Designing a nanobody against Entomospira HPr

How can one binder cover both a greasy patch and a charged edge? The target, an HPr family phosphocarrier protein from Entomospira, offers a helical surface of leucine, methionine and alanine interrupted by lysine, beside a strand rich in charged side chains. All structures here are models, so every effect on binding is a prediction rather than a measurement.

Target sequence: MVHEKVTIIDPIGLHARPTSILVNEAKKYESKMTIRYGEKEASLVAMLKVLALAVAEGAEVEISAEGSDEEDALKGVIAVMKSNNLI

Starting nanobody: QVKLQESGGGLVQPGGSLRLSCASSVPISSMAVMGWYRQAPGKQRELVAGILRSGSTHYADSVKGRFTISRDDAKNTVFLQMNSLTTEDTAVYYCNAFLRTRVVEADYWGQGTQVTVSS

Numbering runs sequentially along each chain, without an antibody scheme. Substitutions are always in the binder. Each mutant is made from, and compared with, the incumbent, the best design so far.

1. In CDR3, Arg100 rests on the target's Lys40 and hydrogen-bonds to its Glu41 backbone, while Val104 has no steady contact. What does Arg100Trp + Val104Phe do? The pair is computed to be favorable and becomes the incumbent. Trp100 keeps both interactions and adds the target's Ala52 and Leu53, the binder's Leu52 also reaches Ala52, and Phe104 has no steady contact in this model. A broad, uncharged ring probably suits this partly nonpolar spot better than a cation beside lysine.

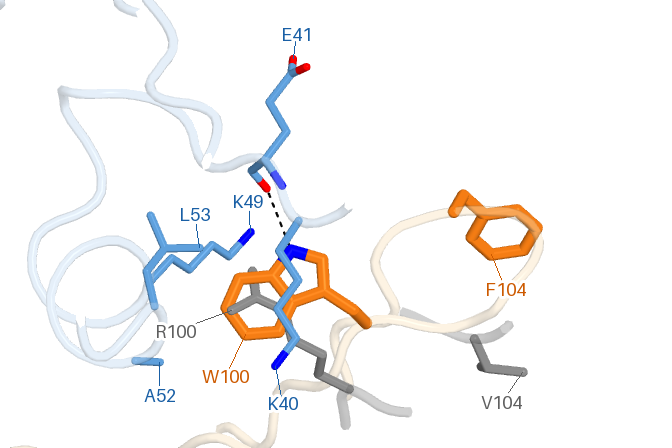
Arg100Trp + Val104Phe near the target's Lys40, Glu41, Ala52 and Leu53, with old side chains gray, new ones orange and target residues blue. In every panel, a dashed line is a polar contact in that particular model; only those that persist from model to model count as bonds in the text.

2. Val103 makes no lasting contact, and its CDR3 neighbor Glu105 forms a salt bridge with the target's Lys49. How does Val103Gly + Glu105Gly fare? It is computed to be favorable and is carried forward. The bridge disappears, Gly103 grazes the target's Glu39 and Glu41, and Trp100 moves its hydrogen bond from the Glu41 backbone to that of Ala52. Glycine's flexibility may help the loop settle against the strand.

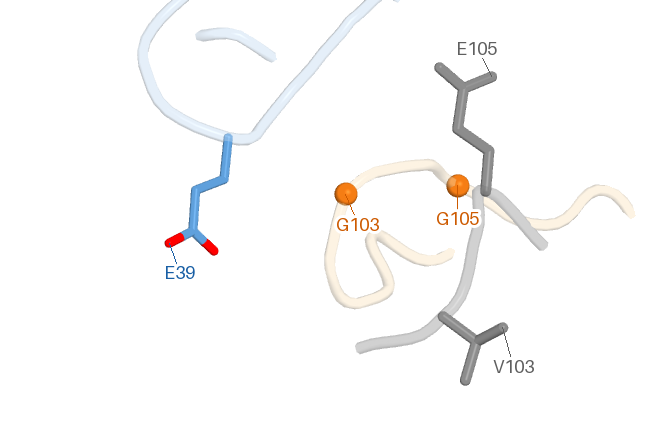
Val103Gly + Glu105Gly near the target's Glu39, with the old binder laid onto the new pose.

3. Val33 in CDR1 sits against the target's Leu48, and Gly103 brushes its Glu39 and Glu41. What follows from Val33Glu + Gly103Leu? The change is computed to be strongly unfavorable. No reliable pose emerges, but a carboxylate pressed against leucine would be costly, and Leu103 may crowd the strand.

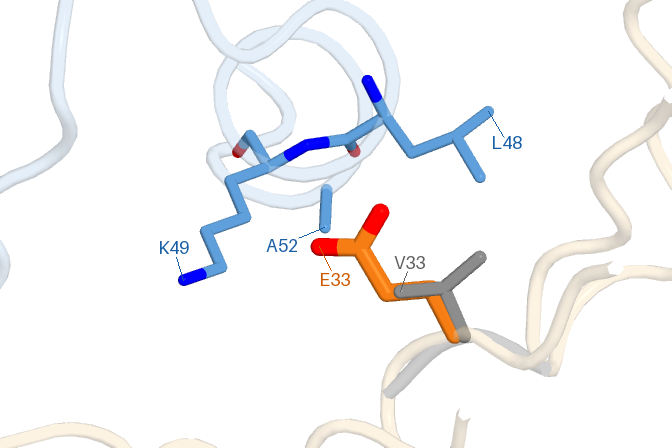
Val33Glu near the target's Leu48, Lys49 and Ala52, with the mutant laid onto the earlier pose.

4. Gly50 in CDR2 just reaches the target's Leu48, and Phe98 in CDR3 lies against its Lys49. What about Gly50Leu + Phe98Pro? This pair is computed to be very unfavorable, leaving no trustworthy pose. Leucine may not fit the space, while proline removes the ring and could distort the base of CDR3.

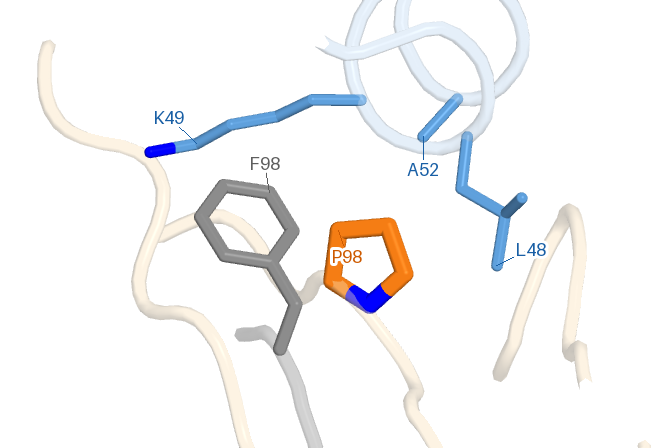
Phe98Pro near the target's Leu48, Lys49 and Ala52.

5. Trp100 covers the target's Lys40, Ala52 and Leu53, and Gly103 skims its Glu39 and Glu41. What happens with Trp100Arg + Gly103Val, which restores two starting residues? The reversal is computed to be sharply unfavorable. Arg100 touches only Lys40, with no hydrogen bond to Ala52, and Val103 only grazes Glu39. Lost nonpolar coverage is a likely contributor.

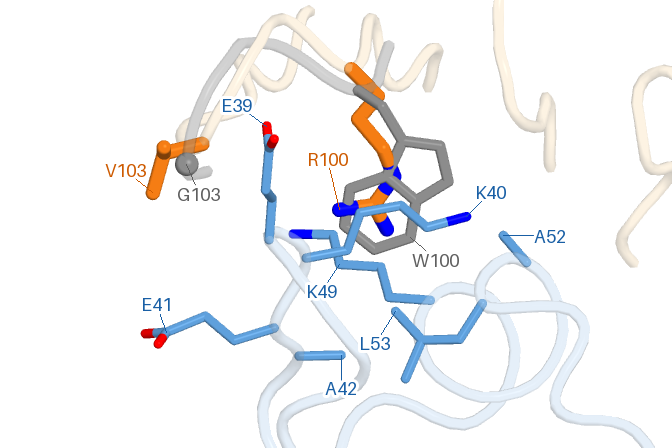
Trp100Arg + Gly103Val near the target's Glu39, Lys40, Glu41, Ala52 and Leu53.

6. Neither Thr57 in CDR2 nor Arg102 in CDR3 steadily touches the target. Does Thr57Ile + Arg102Gly matter? It is computed to be favorable, making this mutant the incumbent. Ile57 has no steady contact, Gly102 grazes the target's Glu39, and Trp100 loses its hydrogen bond to Ala52, none of which explains the gain. In this design, however, Gly103 forms backbone hydrogen bonds with the target's Glu39 and Glu41, and Phe104 lies on the strands, so a more pliable loop may help.

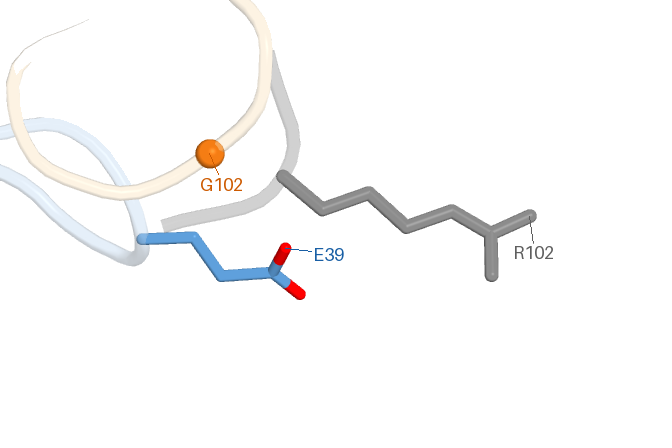
Arg102Gly beside the target's Glu39.

7. Gly50 borders the target's Leu48, and Trp100 spans its Lys40, Ala52 and Leu53. How does Gly50Ile + Trp100Met compare? It is computed to be far less favorable, and the pose is uncertain. Branched isoleucine may crowd Leu48, and methionine lacks tryptophan's broad face.

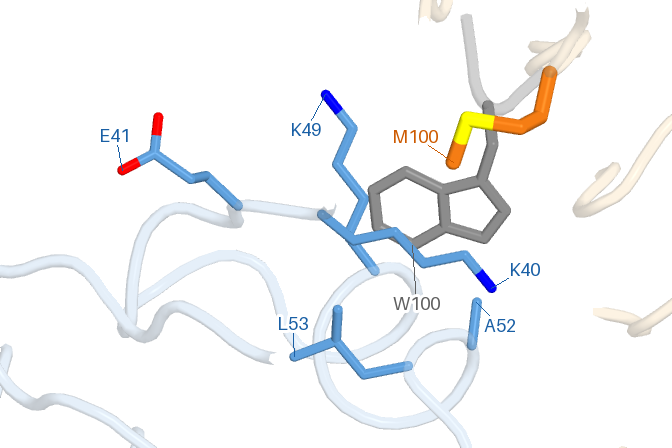
Trp100Met near the target's Lys40, Ala52 and Leu53, with the mutant laid onto the earlier pose.

8. His58 in CDR2 contacts the target's Met47, Leu48 and Leu51, while Gly103 bonds to the backbone of its Glu39 and Glu41. What comes of His58Met + Gly103Trp? The result is computed to be highly unfavorable. Met58 misses Leu48. Trp103 lies on the target's Arg36 and Glu39 but keeps only the Glu41 bond, and Phe104 leaves the target's Thr34 and Ala42. The added bulk may shift the loop.

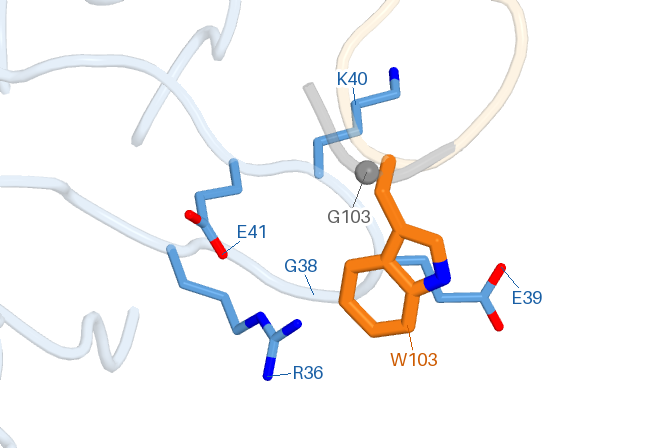
Gly103Trp near the target's Arg36, Glu39 and Glu41.

9. With Trp100 on the target's Lys40, Ala52 and Leu53, and Gly103 paired with its backbone, what does Trp100Arg + Gly103Tyr bring? The pair is computed to be strongly unfavorable. Arg100 retains only Lys40, placing like charges close together. Tyr103 hydrogen-bonds to the target's Arg36 and Glu41, but the backbone pairing goes, as do Phe104's contacts. The new bonds apparently cannot repay those losses.

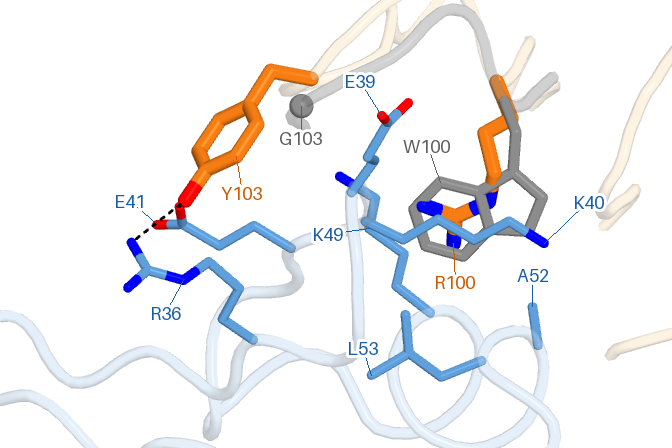
Trp100Arg + Gly103Tyr near the target's Arg36, Glu39, Lys40 and Glu41.

10. Phe98 meets the target's Lys49, and Phe104 covers its Thr34, Glu41 and Ala42. What is the effect of Phe98Tyr + Phe104Leu? Though conservative, it is computed to be very unfavorable. Tyr98 still meets Lys49, but Leu104 merely brushes Glu41, and Gly103 loses its bond to the target's Glu39. A flat ring at 104 may brace the loop, although the hydroxyl at 98 could also cost something.

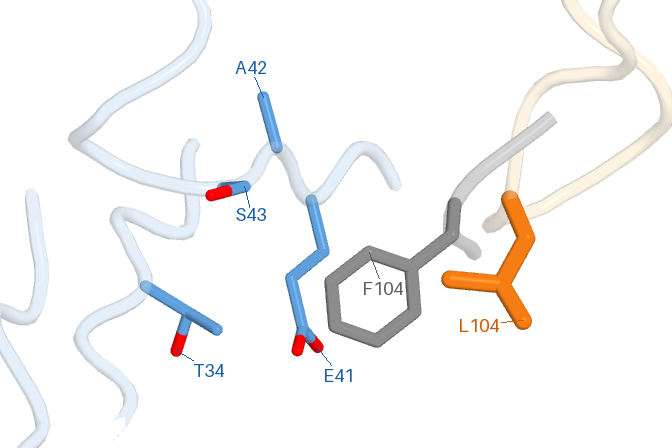
Phe104Leu near the target's Thr34, Glu41 and Ala42.

11. Trp100 lies over the target's Lys40, Ala52 and Leu53, and Gly103 binds its Glu39 and Glu41 backbone. Where does Trp100Glu + Gly103Tyr lead? It is computed to be heavily unfavorable, with no dependable pose. Glutamate could complement Lys40 but is a poor partner for Ala52 and Leu53, and tyrosine may again disturb the backbone pairing.

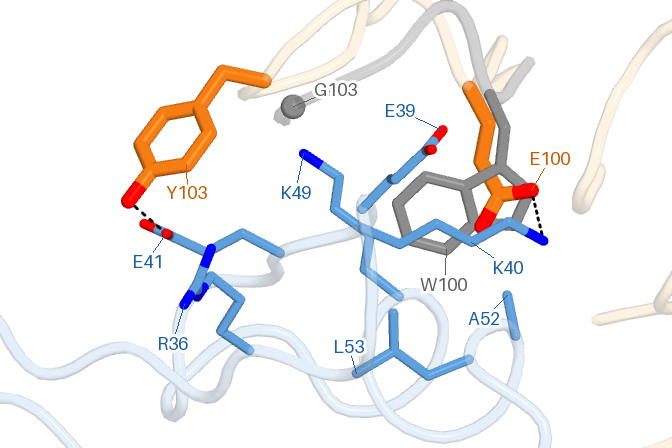
Trp100Glu + Gly103Tyr near the target's Glu39, Lys40, Glu41, Ala52 and Leu53.

12. The binder's Leu52 in CDR2 touches the target's Leu51, and Gly102 grazes its Glu39. How does Leu52Ile + Gly102Tyr perform? This mutant is computed to be unfavorable. Ile52 keeps Leu51 and Tyr102 leans on Glu39, but the binder's framework Leu47 loses the target's Met47. A small shift in seating may be responsible.

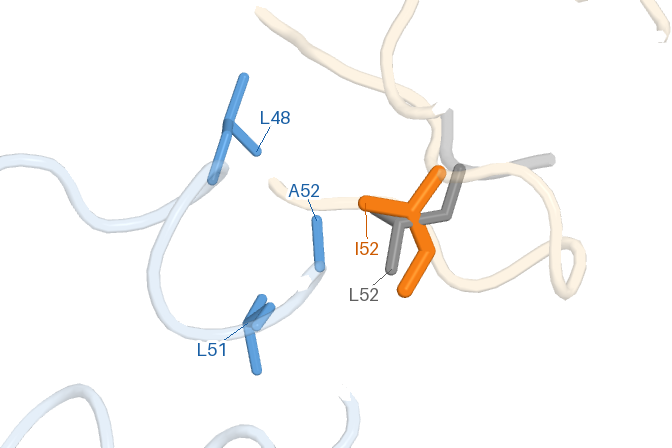
Leu52Ile near the target's Leu48, Leu51 and Ala52.

13. Gly35 in CDR1 lightly touches the target's Leu48, and Phe98 rests on its Lys49. What about Gly35Arg + Phe98Tyr? The combination is computed to be severely unfavorable and yields no convincing pose. Arginine probably forces bulk and charge into a tight nonpolar space, though Tyr98 may share the blame.

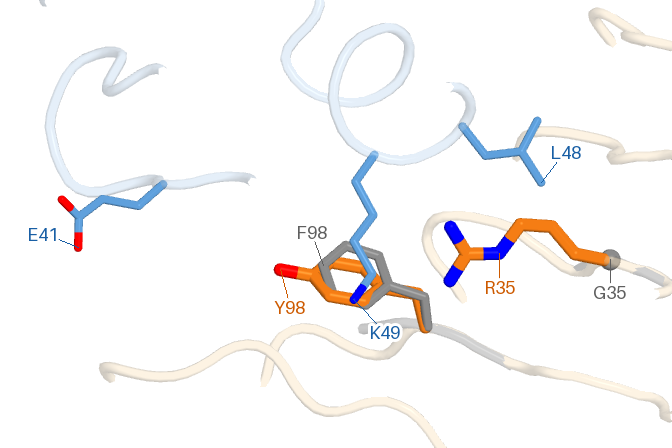
Gly35Arg + Phe98Tyr near the target's Glu41, Leu48 and Lys49, with the mutant laid onto the earlier pose.

14. Gly50 skims the target's Leu48, and Phe104 sits on its Thr34, Glu41 and Ala42. What does Gly50Ser + Phe104Trp achieve? It is computed to be unfavorable. Trp104 keeps those partners and adds a hydrogen bond to Glu41, while Ser50 presses on Leu48. However, Val33 loses Leu48, and the binder's Leu47 and His58 lose the target's Met47, suggesting that even serine may nudge the helix away.

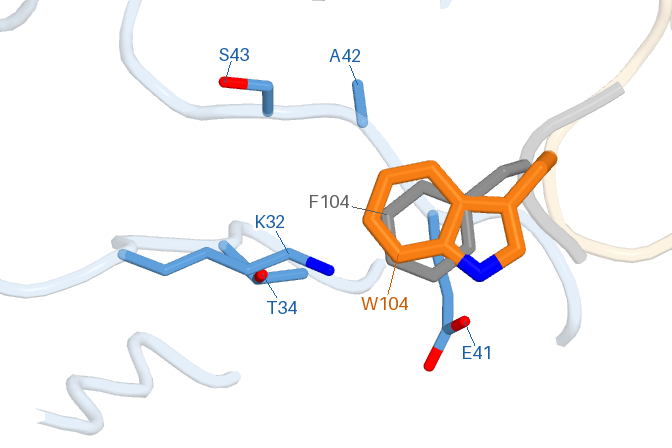
Phe104Trp near the target's Thr34, Glu41 and Ala42.

15. Gly50 adjoins the target's Leu48, and Gly103 pairs with its Glu39 and Glu41. How does Gly50Asp + Gly103Leu turn out? The pair is computed to be unfavorable by a wide margin, and its pose is unresolved. Aspartate would put charge against leucine, and Leu103 may hinder the loop's approach.

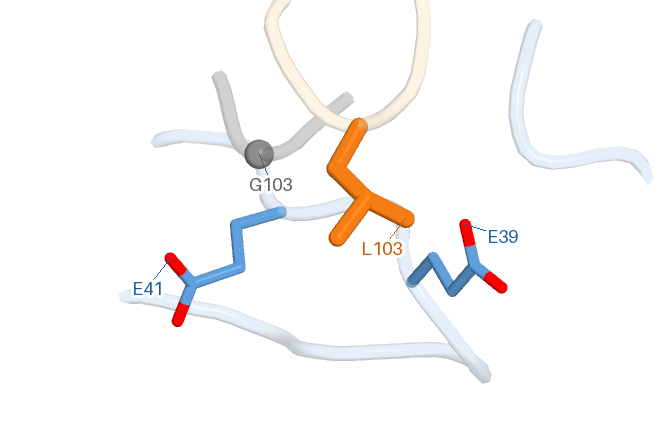
Gly103Leu near the target's Glu39 and Glu41, with the mutant laid onto the earlier pose.

16. Gly103 hydrogen-bonds to the target's Glu39 and Glu41, while Asp107 in CDR3 forms a salt bridge with its Lys49. What results from Gly103Ile + Asp107Gly? The change is computed to be unfavorable. Ile103 rests on Glu41 and keeps only that backbone bond, the bridge vanishes, and Phe104 leaves the target's Thr34 and Ala42. Trp100 regains its bond to the target's Ala52, apparently too little compensation.

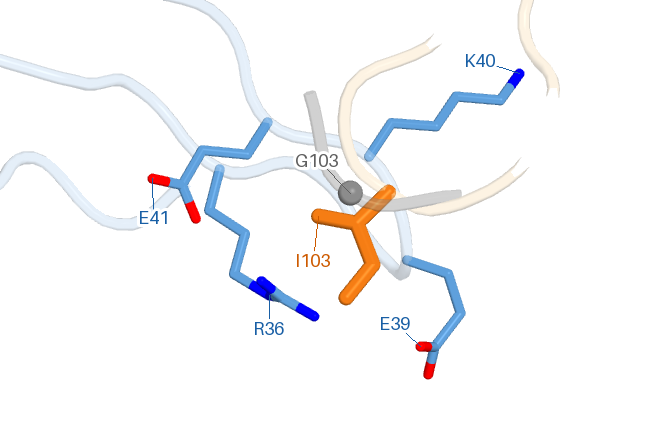
Gly103Ile near the target's Arg36, Glu39 and Glu41.

17. Val33 contacts the target's Leu48, which Gly35 only brushes. What does Val33Tyr + Gly35Gln do? It is computed to be strongly unfavorable. Tyr33 reaches the target's Leu48, Lys49 and Ala52, Gln35 meets Leu48, and Trp100 bonds to the Ala52 backbone, but the binder's Leu47 loses the target's Met47. The contacts alone hardly explain so large a drop; overfilling the space around Leu48 might.

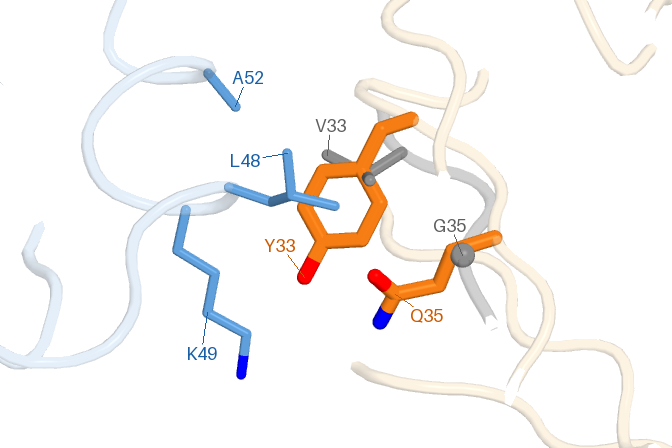
Val33Tyr + Gly35Gln near the target's Leu48, Lys49 and Ala52.

18. Phe98 lies along the target's Lys49, and Asp107 pairs with its charge. How does Phe98Asn + Asp107Ser fare? The mutant is computed to be much less favorable, with no credible pose. Small neutral residues probably supply neither cover for the lysine's hydrocarbon stem nor a counterion for its tip.

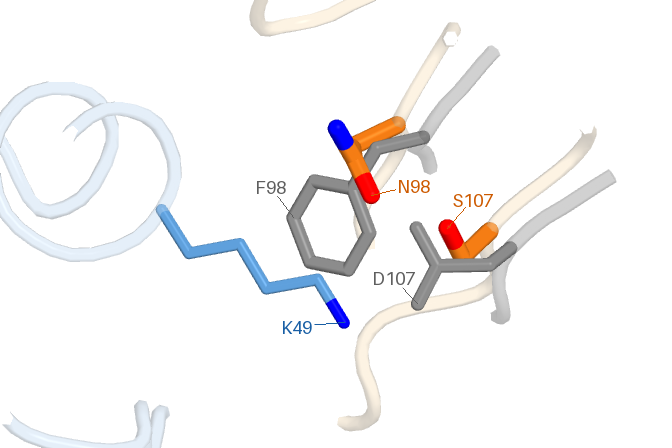
Phe98Asn + Asp107Ser beside the target's Lys49.

19. Trp100 rests on the target's Lys40, Ala52 and Leu53, and Asp107 bridges to its Lys49. What follows from Trp100Glu + Asp107Gln? This is computed to be very unfavorable, and no firm pose is found. Removing both the broad ring and the charge facing Lys49 plausibly weakens two anchors at once.

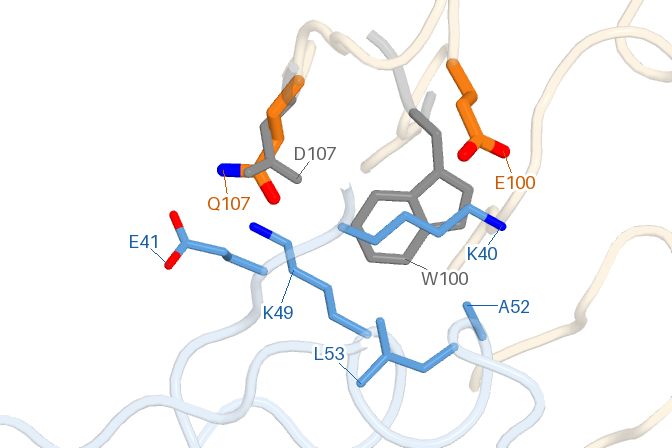
Trp100Glu + Asp107Gln near the target's Lys40, Lys49, Ala52 and Leu53, with the mutant laid onto the earlier pose.

The best design is mutant 6, carrying Thr57Ile + Arg100Trp + Arg102Gly + Val103Gly + Val104Phe + Glu105Gly. It is computed to be far more favorable than the start, with a confidently modeled interface.

Final nanobody: QVKLQESGGGLVQPGGSLRLSCASSVPISSMAVMGWYRQAPGKQRELVAGILRSGSIHYADSVKGRFTISRDDAKNTVFLQMNSLTTEDTAVYYCNAFLWTGGFGADYWGQGTQVTVSS

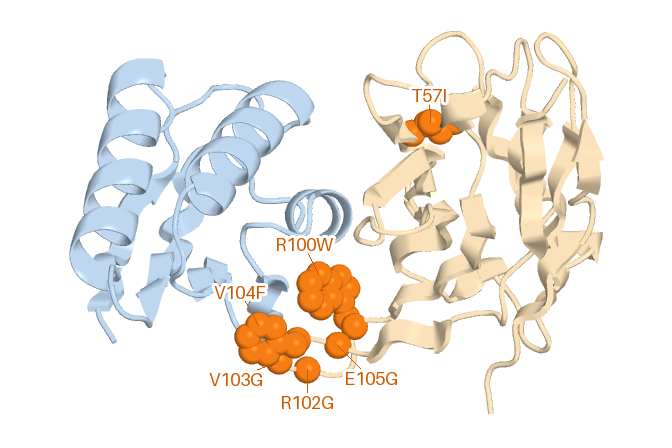
The final complex, with the target pale blue, the binder pale orange and side chains that differ from the start as orange spheres.

What does this target want from a binder? Because substitutions came in pairs, individual roles remain inferences. Against the target's Met47, Leu48 and Leu51, the predictions favor a close, largely nonpolar fit from the binder's Val33, Leu47, Leu52 and His58, with Gly35 and Gly50 leaving room. For the target's Lys49, they favor Phe98 alongside and an acidic Asp107 at the tip.

In the rest of CDR3, they favor Trp100 across the target's Lys40, Ala52 and Leu53, and Phe104 over its Thr34, Glu41 and Ala42. Between those rings, glycines at 102 and 103 appear to let the binder's backbone pair with the target's Glu39 and Glu41. The predictions argue against bulk or charge around Leu48, charged residues at 100, side chains at 103, and extra contacts that displace existing ones.